The target was the putative polysaccharide deacetylase Cda1 of Schizosaccharomyces pombe.

Target sequence: MYETRDLTGNAGKPVDTNPWPNNSKIAVSFVVNYEEGGERSLLYEDEGFETFLTEAGLMPFPNRPVRERSIESCFEYGSRCGFWRILNLFKKHKVPFTCWAIGQAVEKNPVVVGAMEEAGCEVGSHSHRWINYEGVPPETEYEHIKKSVQAIQKASPSNSAPRSWYTGRASLNTRKLVCQVYKDLGLPQPFDSDEYNDDYPYWVADPLASKPGAEDDKGLLIVPYTLEVNDMKYAVAPGFCNSDDFYTYARDAFDVLYEEGLEGAPKMMTIGLHCRLTGRPGRFRGLQKLMEHITSKEGVWVATREQIAQAWSAKHPYKA

Starting nanobody, numbered sequentially along the chain: QVQLVESGGGMVQPGGSLRLSCAASGFTFYDYAMSWVRRAPGKGPEWVSYISSGGGMTRYADSVKGRFTISRDNAKNTLYLQMNSLKPEDTALYYCARSDFTNQEGTSGASYHFDYWGQGTQVTVSS

Folding the sequences together gives this model.
């Protein structure tokens, strides 16, 4: 797997059948990352403290084998306040999001799963820890994947296992291991979002098949994610200075894809959010403006990743 | 109390087959990866095979690839090792061993660690 790269995709051709309901011109996936409690800390026997995606991410000194309470406190804002502020906005506008939930974060605050389900949102998996899985032994990654699915299912009032998957900082083994875990648990194969490379879902060969195109190749649906239209850019360079930067960029990306849909090429768009980042009031204004812009347009389908995957698969089934 | 009890060893001729079993109790078997480890006369422990907690990922030492098959039945809390085409070099005391891989980060803890072992079952391959 990954021995070759698909640089061609659809070669710029629109799909031949609009998969979006009501002849929608764009499918919009809002994604809320719930990571708080899964990040690096000596409290969890990690080698150092977390340095990624907080206000303190520009610290001028190297990581050390200590706890950094200021960074932990920034994460805690996400679980204590930011998550709820974001959830309430989506309830007000009556549109869903998909959550990338870290399994350990869910174990430490399980009430968020029920709150999201009650609001009609999808709870997907972000693996068990919020760490870089490159270099993690495949044996360990397998057990993290399994533990994350079980943690989310246990916290779910409907006893639902996640149907959508995103690792983020994945290994070359991740995709196959995710599929293997789901098979071992007797669950339907997940929709995989560990790609950033298209405005459409697309099929790849089943990583568990004997070979691509074999009778046992049932395919794997890729639902691409984004590092571009993502509030992580508040914390990484070159990034957003204020909420208007986020709003303007995301609006312009939406408008381009919406216009392409009006011209006969209806696509999907993802908007990535983090509870501890956009959940801060100053940044939240940008999300409010973006939500008002998107929901004011006709022919826009705001949907979960599971809904997008199902709509796509119904019109564009896998052909081995 | 964690217990691992191996069985199914014995004497067999070269080219023969044996199936080892390991009965697990005192813990949630389904939560743990398992391994077989062997100790030949006068030698230290040698890792033989691994299986993930869900059963779908397996690993084998080069010396046994293609001849040995690890499996598990999580409903019966039992680990298995099917040994075919046995050689005199396979003569050893075979142990069932439990692993916990859930507390790993990056480069740390890459090697197999075993927190509990059984008493072992003897496999002897001789003419």
């Amino acid at each position: 797997m990954y021995e070759t790269r698909d640089l061609t995709g659809n070669a710029g051709k629109p799909v031949d059948t609009n998969p979006w309901p009501n002849n929608s011109k764009i499918a919009v996936s809002f994604v809320v990352n719930y990571e708080e409690g899964g990040e690096r800390s000596l409290l969890y026997e990690d080698e150092g403290f977390e340095t990624f995606l907080t206000e303190a991410g520009l610290m001028p000194f190297p990581n050390r084998p200590v706890r950094e309470r200021s960074i932990e406190s920034c994460f805690e804002y996400g679980s204590r306040c930011g998550f709820w502020r974001i959830l309430n906005l989506f309830k007000k506008h009556k549109v869903p999001f998909t959550c990338w939930a870290i399994g350990q974060a869910v174990e430490k605050n399980p009430v968020v799963v029920g709150a999201m389900e009650e609001a009609g949102c999808e709870v997907g998996s972000h693996s068990h820890r919020w760490i870089n899985y490159e270099g993690v032994p495949p044996e360990t990654e397998y057990e993290h994947i399994k533990k994350s699915v079980q943690a989310i299912q246990k916290a779910s009032p409907s006893n639902s296992a996640p149907r959508s998957w995103y690792t983020g900082r994945a290994s070359l083994n991740t995709r196959k291991l995710v599929c293997q875990v789901y098979k071992d648990l007797g669950l339907p194969q997940p929709f995989d979002s560990d790609e950033y490379n298209d405005d459409y879902p697309y099929w790849v060969a089943d990583p568990l098949a004997s070979k691509p195109g074999a009778e046992d190749d049932k395919g794997l649906l890729i639902v691409p994610y984004t590092l571009e239209v993502n509030d992580m850019k508040y914390a990484v360079a070159p990034g957003f200075c204020n909420s208007d930067d986020f709003y303007t960029y995301a609006r312009d990306a939406f408008d381009v894809l919406y216009e392409e849909g009006l011209e006969g090429a209806p696509k999907m768009m993802t908007i990535g959010l983090h509870c501890r980042l956009t959940g801060r009031p100053g940044r939240f204004r940008g999300l409010q403006k973006l939500m008002e812009h998107i929901t004011s347009k006709e022919g826009v389908w705001v949907a979960t990743r599971e809904q997008i995957a199902q709509a796509w698969s119904a019109k564009h089934p896998y052909k081995a | 109390q964690v217990q691992l009890v191996e069985s199914g060893g014995g004497m067999v001729q070269p080219g023969g087959s044996l199936r080892l079993s390991c009965a697990a109790s005192g813990f949630t078997f389904y939560d743990y990866a398992m391994s077989w480890v062997r100790r030949a006369p006068g030698k230290g422990p040698e890792w033989v095979s691994y299986i993930s907690s869900g059963g779908g990922m397996t690993r084998y030492a080069d010396s046994v690839k293609g001849r040995f098959t690890i499996s598990r039945d999580n409903a019966k809390n039992t680990l298995y090792l099917q040994m075919n085409s046995l050689k005199p070099e396979d003569t050893a005391l075979y142990y069932c061993a439990r692993s916990d891989f859930t507390n790993q980060e990056g480069t740390s803890g890459a090697s197999y660690h075993f927190d509990y072992w059984g008493q072992g079952t003897q496999v002897t391959v001789s003419s």

All structures and binding outcomes described here, however plausible, were computed rather than measured.

## Trial 1: G54S

What G54S produced was far weaker predicted binding than that of the starting design, which served as the baseline until a variant surpassed it. In the binder's CDR2, G54 had made a backbone hydrogen bond to target Y142, but the serine variant could not be placed reliably on the target. The loop probably depended on glycine's small size or unusual backbone freedom, and the swap was discarded.

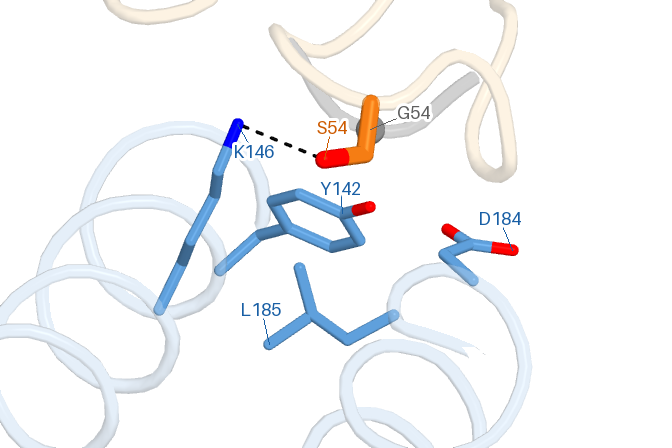
G54S is shown with the old side chain in gray, the new one in orange, and target Y142, K146, D184 and L185 in blue. Here and below, any dashes link polar atoms that lie close in one sampled model; the text goes by what most predictions agree on, which may be fewer bonds.

## Trial 2: E105V

As a result of E105V, predicted affinity fell sharply, and the baseline stood. E105, in CDR3, had formed a salt bridge with target R40 while resting against the like-charged D46. The variant had no dependable pose, but a short, nonpolar valine may have been ill suited to such charged surroundings.

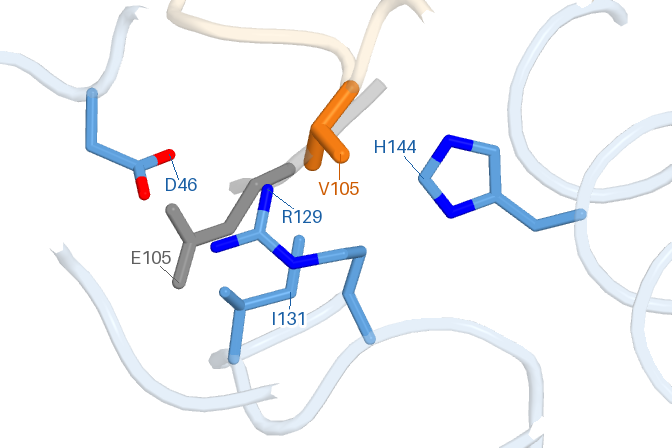
E105V is shown near target D46, R129, I131 and H144, with the old binder laid onto the new pose.

## Trial 3: G56A

There was reason to expect that G56A made binding much weaker, and it was not kept. The backbone of G56, in CDR2, had hydrogen-bonded to target D184, whereas the alanine variant found no convincing binding mode. Even an added methyl group may have crowded or strained this part of the loop.

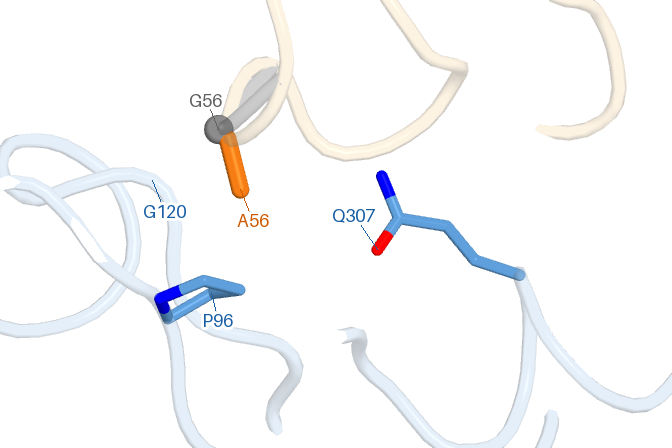
G56A is shown near target P96, G120 and Q307, with the old binder superimposed on the new pose.

## Trial 4: G106Y

G106Y: a far worse predicted binder, and no change of baseline. G106, in CDR3, had only grazed target V136 and P137. With tyrosine, the binder's placement became uncertain, perhaps because the ring lacked room or the loop needed glycine's flexibility.

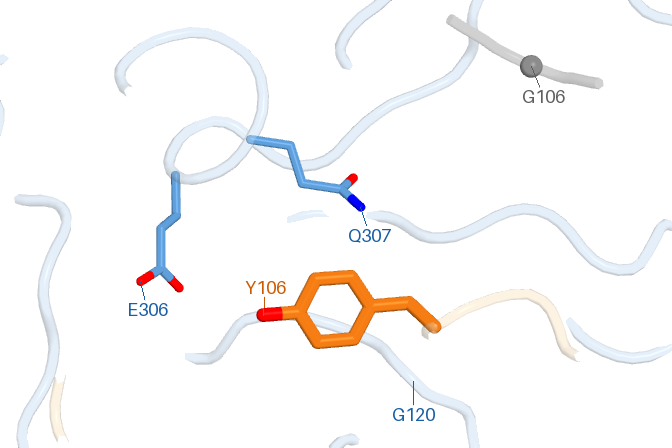
G106Y is shown near target G120, E306 and Q307, with the old binder overlaid on the new pose.

## Trial 5: E105K

Carrying E105K, the nanobody was predicted to bind far more strongly, and it became the baseline. The swap removed both the salt bridge to target R40 and the close approach to the negative D46. The lysine itself merely brushed target P137, while binder Q104 gained a backbone hydrogen bond to target T140.

Relief of repulsion could not be the whole explanation, since valine had also removed the negative charge. A long, positive side chain probably suited the neighborhood of target E45 and D46 better than either alternative.

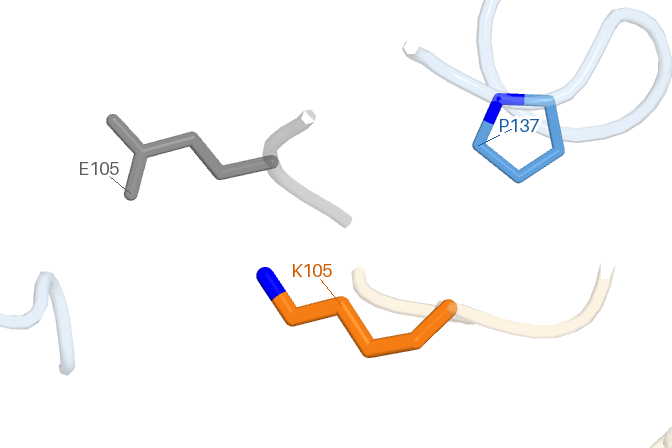
E105K is shown beside target P137, with the old binder laid onto the new pose.

## Trial 6: M57R and T102W

Taken together, M57R and T102W were predicted to loosen binding greatly, and neither was kept. M57, in CDR2, had lain against target P138, E139 and Y142, and T102, in CDR3, had made a backbone hydrogen bond to target H144. No trustworthy pose emerged for the variant. Either a charge at a packing position or the bulk of tryptophan could have been responsible, but the trial did not separate them.

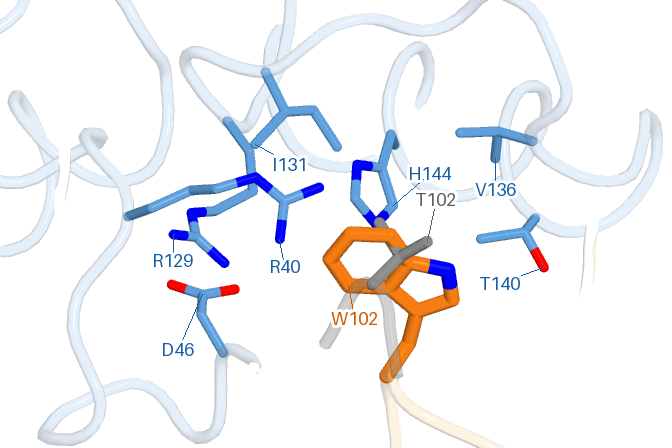
T102W is shown among target residues including R40, D46, T140 and H144, with the old binder superimposed on the new pose.

## Trial 7: N103T

What N103T produced was essentially unaltered predicted binding, so asparagine stayed. N103, in CDR3, had only skimmed target E45, and threonine made no consistent contact. Binder F101 and T102 gained packing against target T140 and E143, respectively, and K105 hydrogen-bonded to the backbone of target E45, while Q104 lost its bond to T140. These shifts may have roughly cancelled.

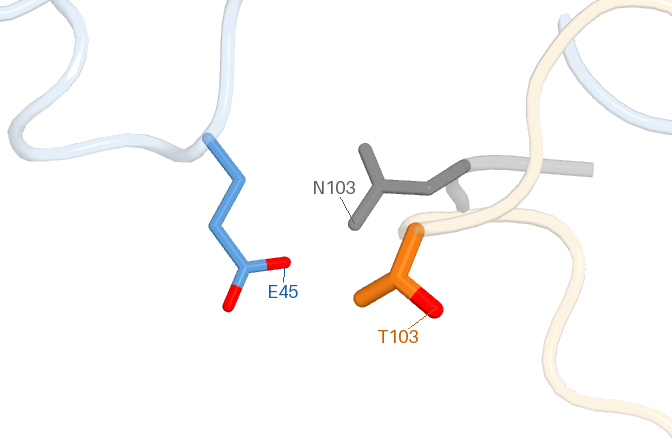
N103T is shown with target E45.

## Trial 8: S53I and Q104N

As a result of S53I and Q104N, computed affinity dropped steeply, and the pair was set aside. S53, in CDR2, had hydrogen-bonded to target E143 and K146, and Q104, in CDR3, had made a backbone bond to target T140. The variant's position on the target was unresolved. Replacing a small hydrogen-bonding residue with a bulkier hydrocarbon was a plausible cause, although Q104N could also have contributed.

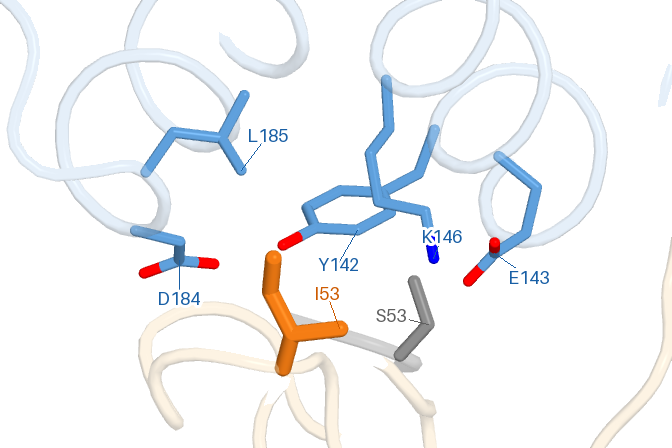
S53I is shown with target Y142, E143, K146, D184 and L185.

## Trial 9: M57W and T107F

There was reason to expect that M57W and T107F made binding stronger, and both joined E105K in the baseline. W57 kept methionine's contacts with target P138 and Y142, gave up E139, and reached K176, L177 and Q180. In CDR3, F107 settled against target P137 and E139, where threonine had only grazed P137.

Binder K105 also gained a salt bridge with target E45, although R59 lost its packing against target E139, and Q104 its bond to T140. The broad aromatic rings probably covered the surface around the two target prolines more fully, but neither swap could be credited alone.

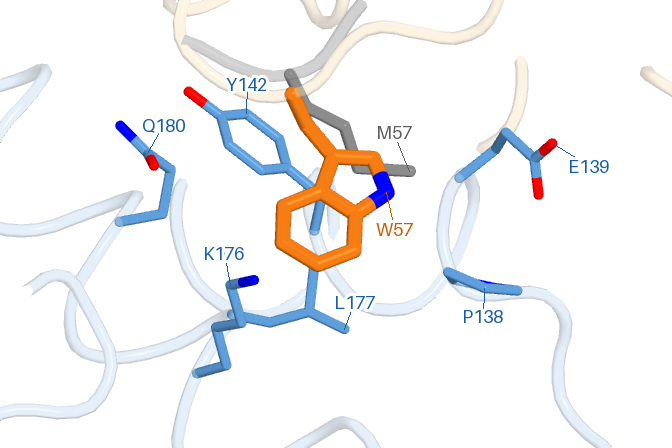
M57W is shown with target P138, E139, Y142, K176, L177 and Q180.

## Trial 10: Y30G

Y30G: no appreciable change in predicted binding, and the baseline was retained. This CDR1 position hydrogen-bonded to target K146 through its backbone with either residue, which suggested that the tyrosine ring added little.

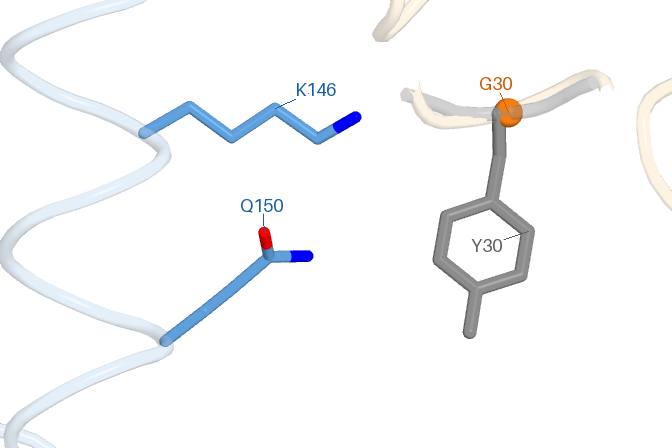
Y30G is shown with target K146 and Q150.

## Trial 11: F101N

Carrying F101N, the nanobody was predicted to be a far weaker binder than the baseline, so phenylalanine remained. Both residues at this CDR3 position lay against target E139 and made a backbone hydrogen bond to T140, so the local contacts did not explain the decline. Elsewhere, binder W57 lost contact with target K176, and K105 traded its salt bridge with target E45 for packing and a hydrogen bond to that residue's backbone. The phenyl ring may have helped to hold the binding loops in position.

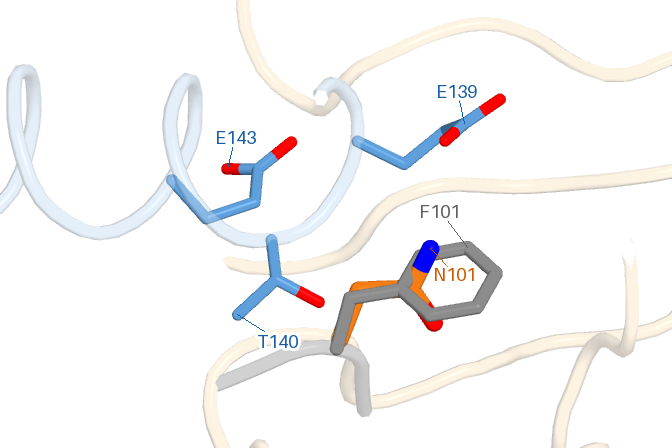
F101N is shown with target E139, T140 and E143.

## Trial 12: Y30S

Taken alone, Y30S may well have tightened binding slightly, according to the prediction, and it was carried forward. Serine kept the same backbone hydrogen bond to target K146 as tyrosine and glycine, leaving the small gain unexplained by contacts.

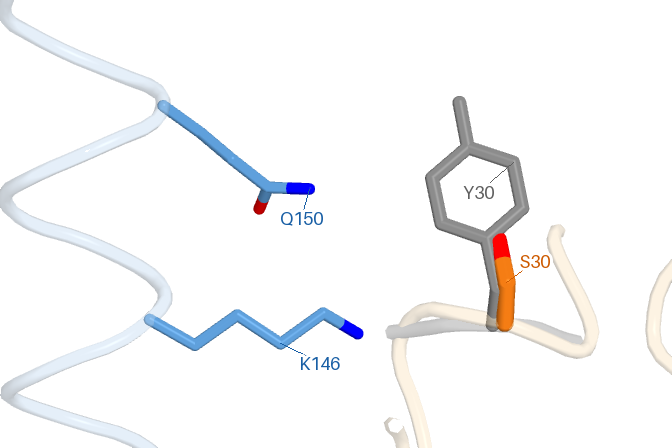
Y30S is shown with target K146 and Q150.

## Trial 13: G54M

What G54M produced was much weaker modelled binding, and glycine was kept. Methionine pressed against target K146 and D184, but the backbone bond to Y142 disappeared. Binder S52 also lost its hydrogen bond to target Y142, W57 its contact with Q180, and K105 its salt bridge with E45. New packing by binder R59, F101 and T102 evidently did not compensate. Together with G54S, this suggested that a side chain here disturbed the seating of CDR2.

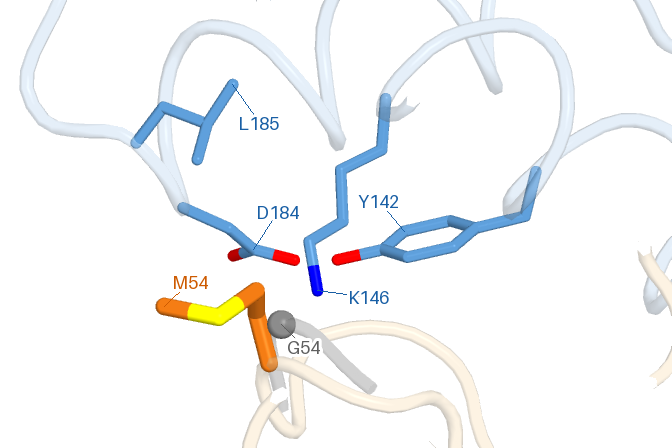
G54M is shown with target Y142, K146, D184 and L185.

## Trial 14: T102N

As a result of T102N, predicted affinity decreased, and the swap was dropped. The backbone hydrogen bond to target H144 survived, but binder F101 exchanged its backbone bond to target T140 for packing, and S52 lost its hydrogen bond to target Y142. Threonine's compact, branched side chain may have supported a CDR3 shape that asparagine did not.

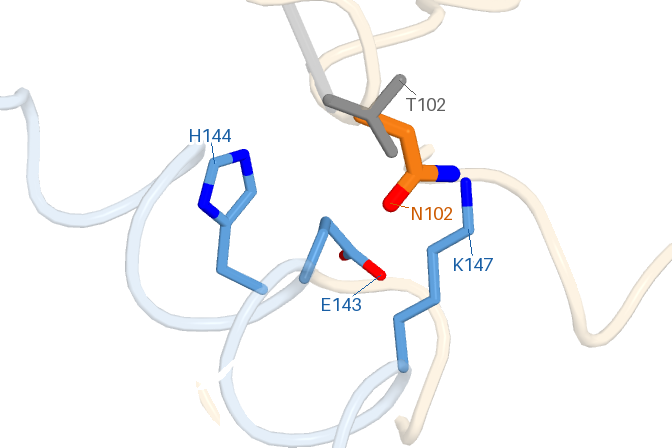
T102N is shown with target E143, H144 and K147.

## The final design and the target's preferences

The best design carried Y30S, M57W, E105K and T107F. Its interface was modelled with confidence, and it was predicted to bind far better than the starting nanobody.

Final sequence: QVQLVESGGGMVQPGGSLRLSCAASGFTFSDYAMSWVRRAPGKGPEWVSYISSGGGWTRYADSVKGRFTISRDNAKNTLYLQMNSLKPEDTALYYCARSDFTNQKGFSGASYHFDYWGQGTQVTVSS

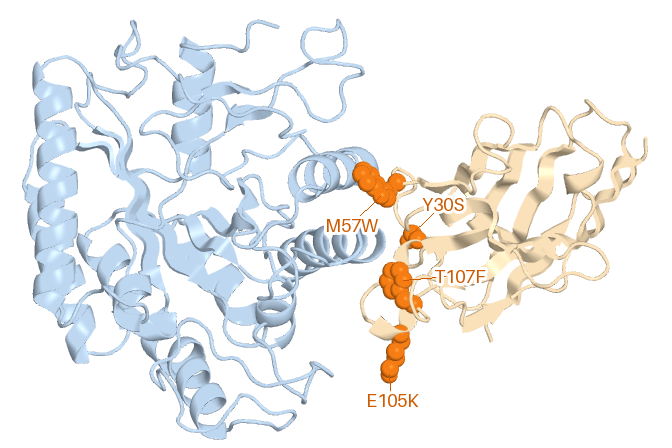
The final complex is shown with the target in pale blue, the binder in pale orange, and the side chains that differ from the start as orange spheres.

The predictions favored a binder whose CDR2 and CDR3 gripped the target from P137 to K146. In CDR2, this meant glycines at 54 and 56, making backbone bonds to target Y142 and D184, and small hydrogen-bonding serines at 52 and 53. Large aromatics at 57 and 107, tested as a pair, covered target P137 and P138 and their surroundings. CDR3 fared best with phenylalanine at 101, threonine at 102 and a positive lysine at 105, within reach of target E45. Binder Y50, R59 and Y112 surrounded target E139, although they were never varied.

Positions 30 and 103 tolerated the swaps tried, with a slight preference for serine at 30. The predictions disfavored replacing the glycines at 54, 56 or 106, placing glutamate or valine at 105, and putting asparagine at 101 or 102, as well as pairing M57R with T102W or S53I with Q104N.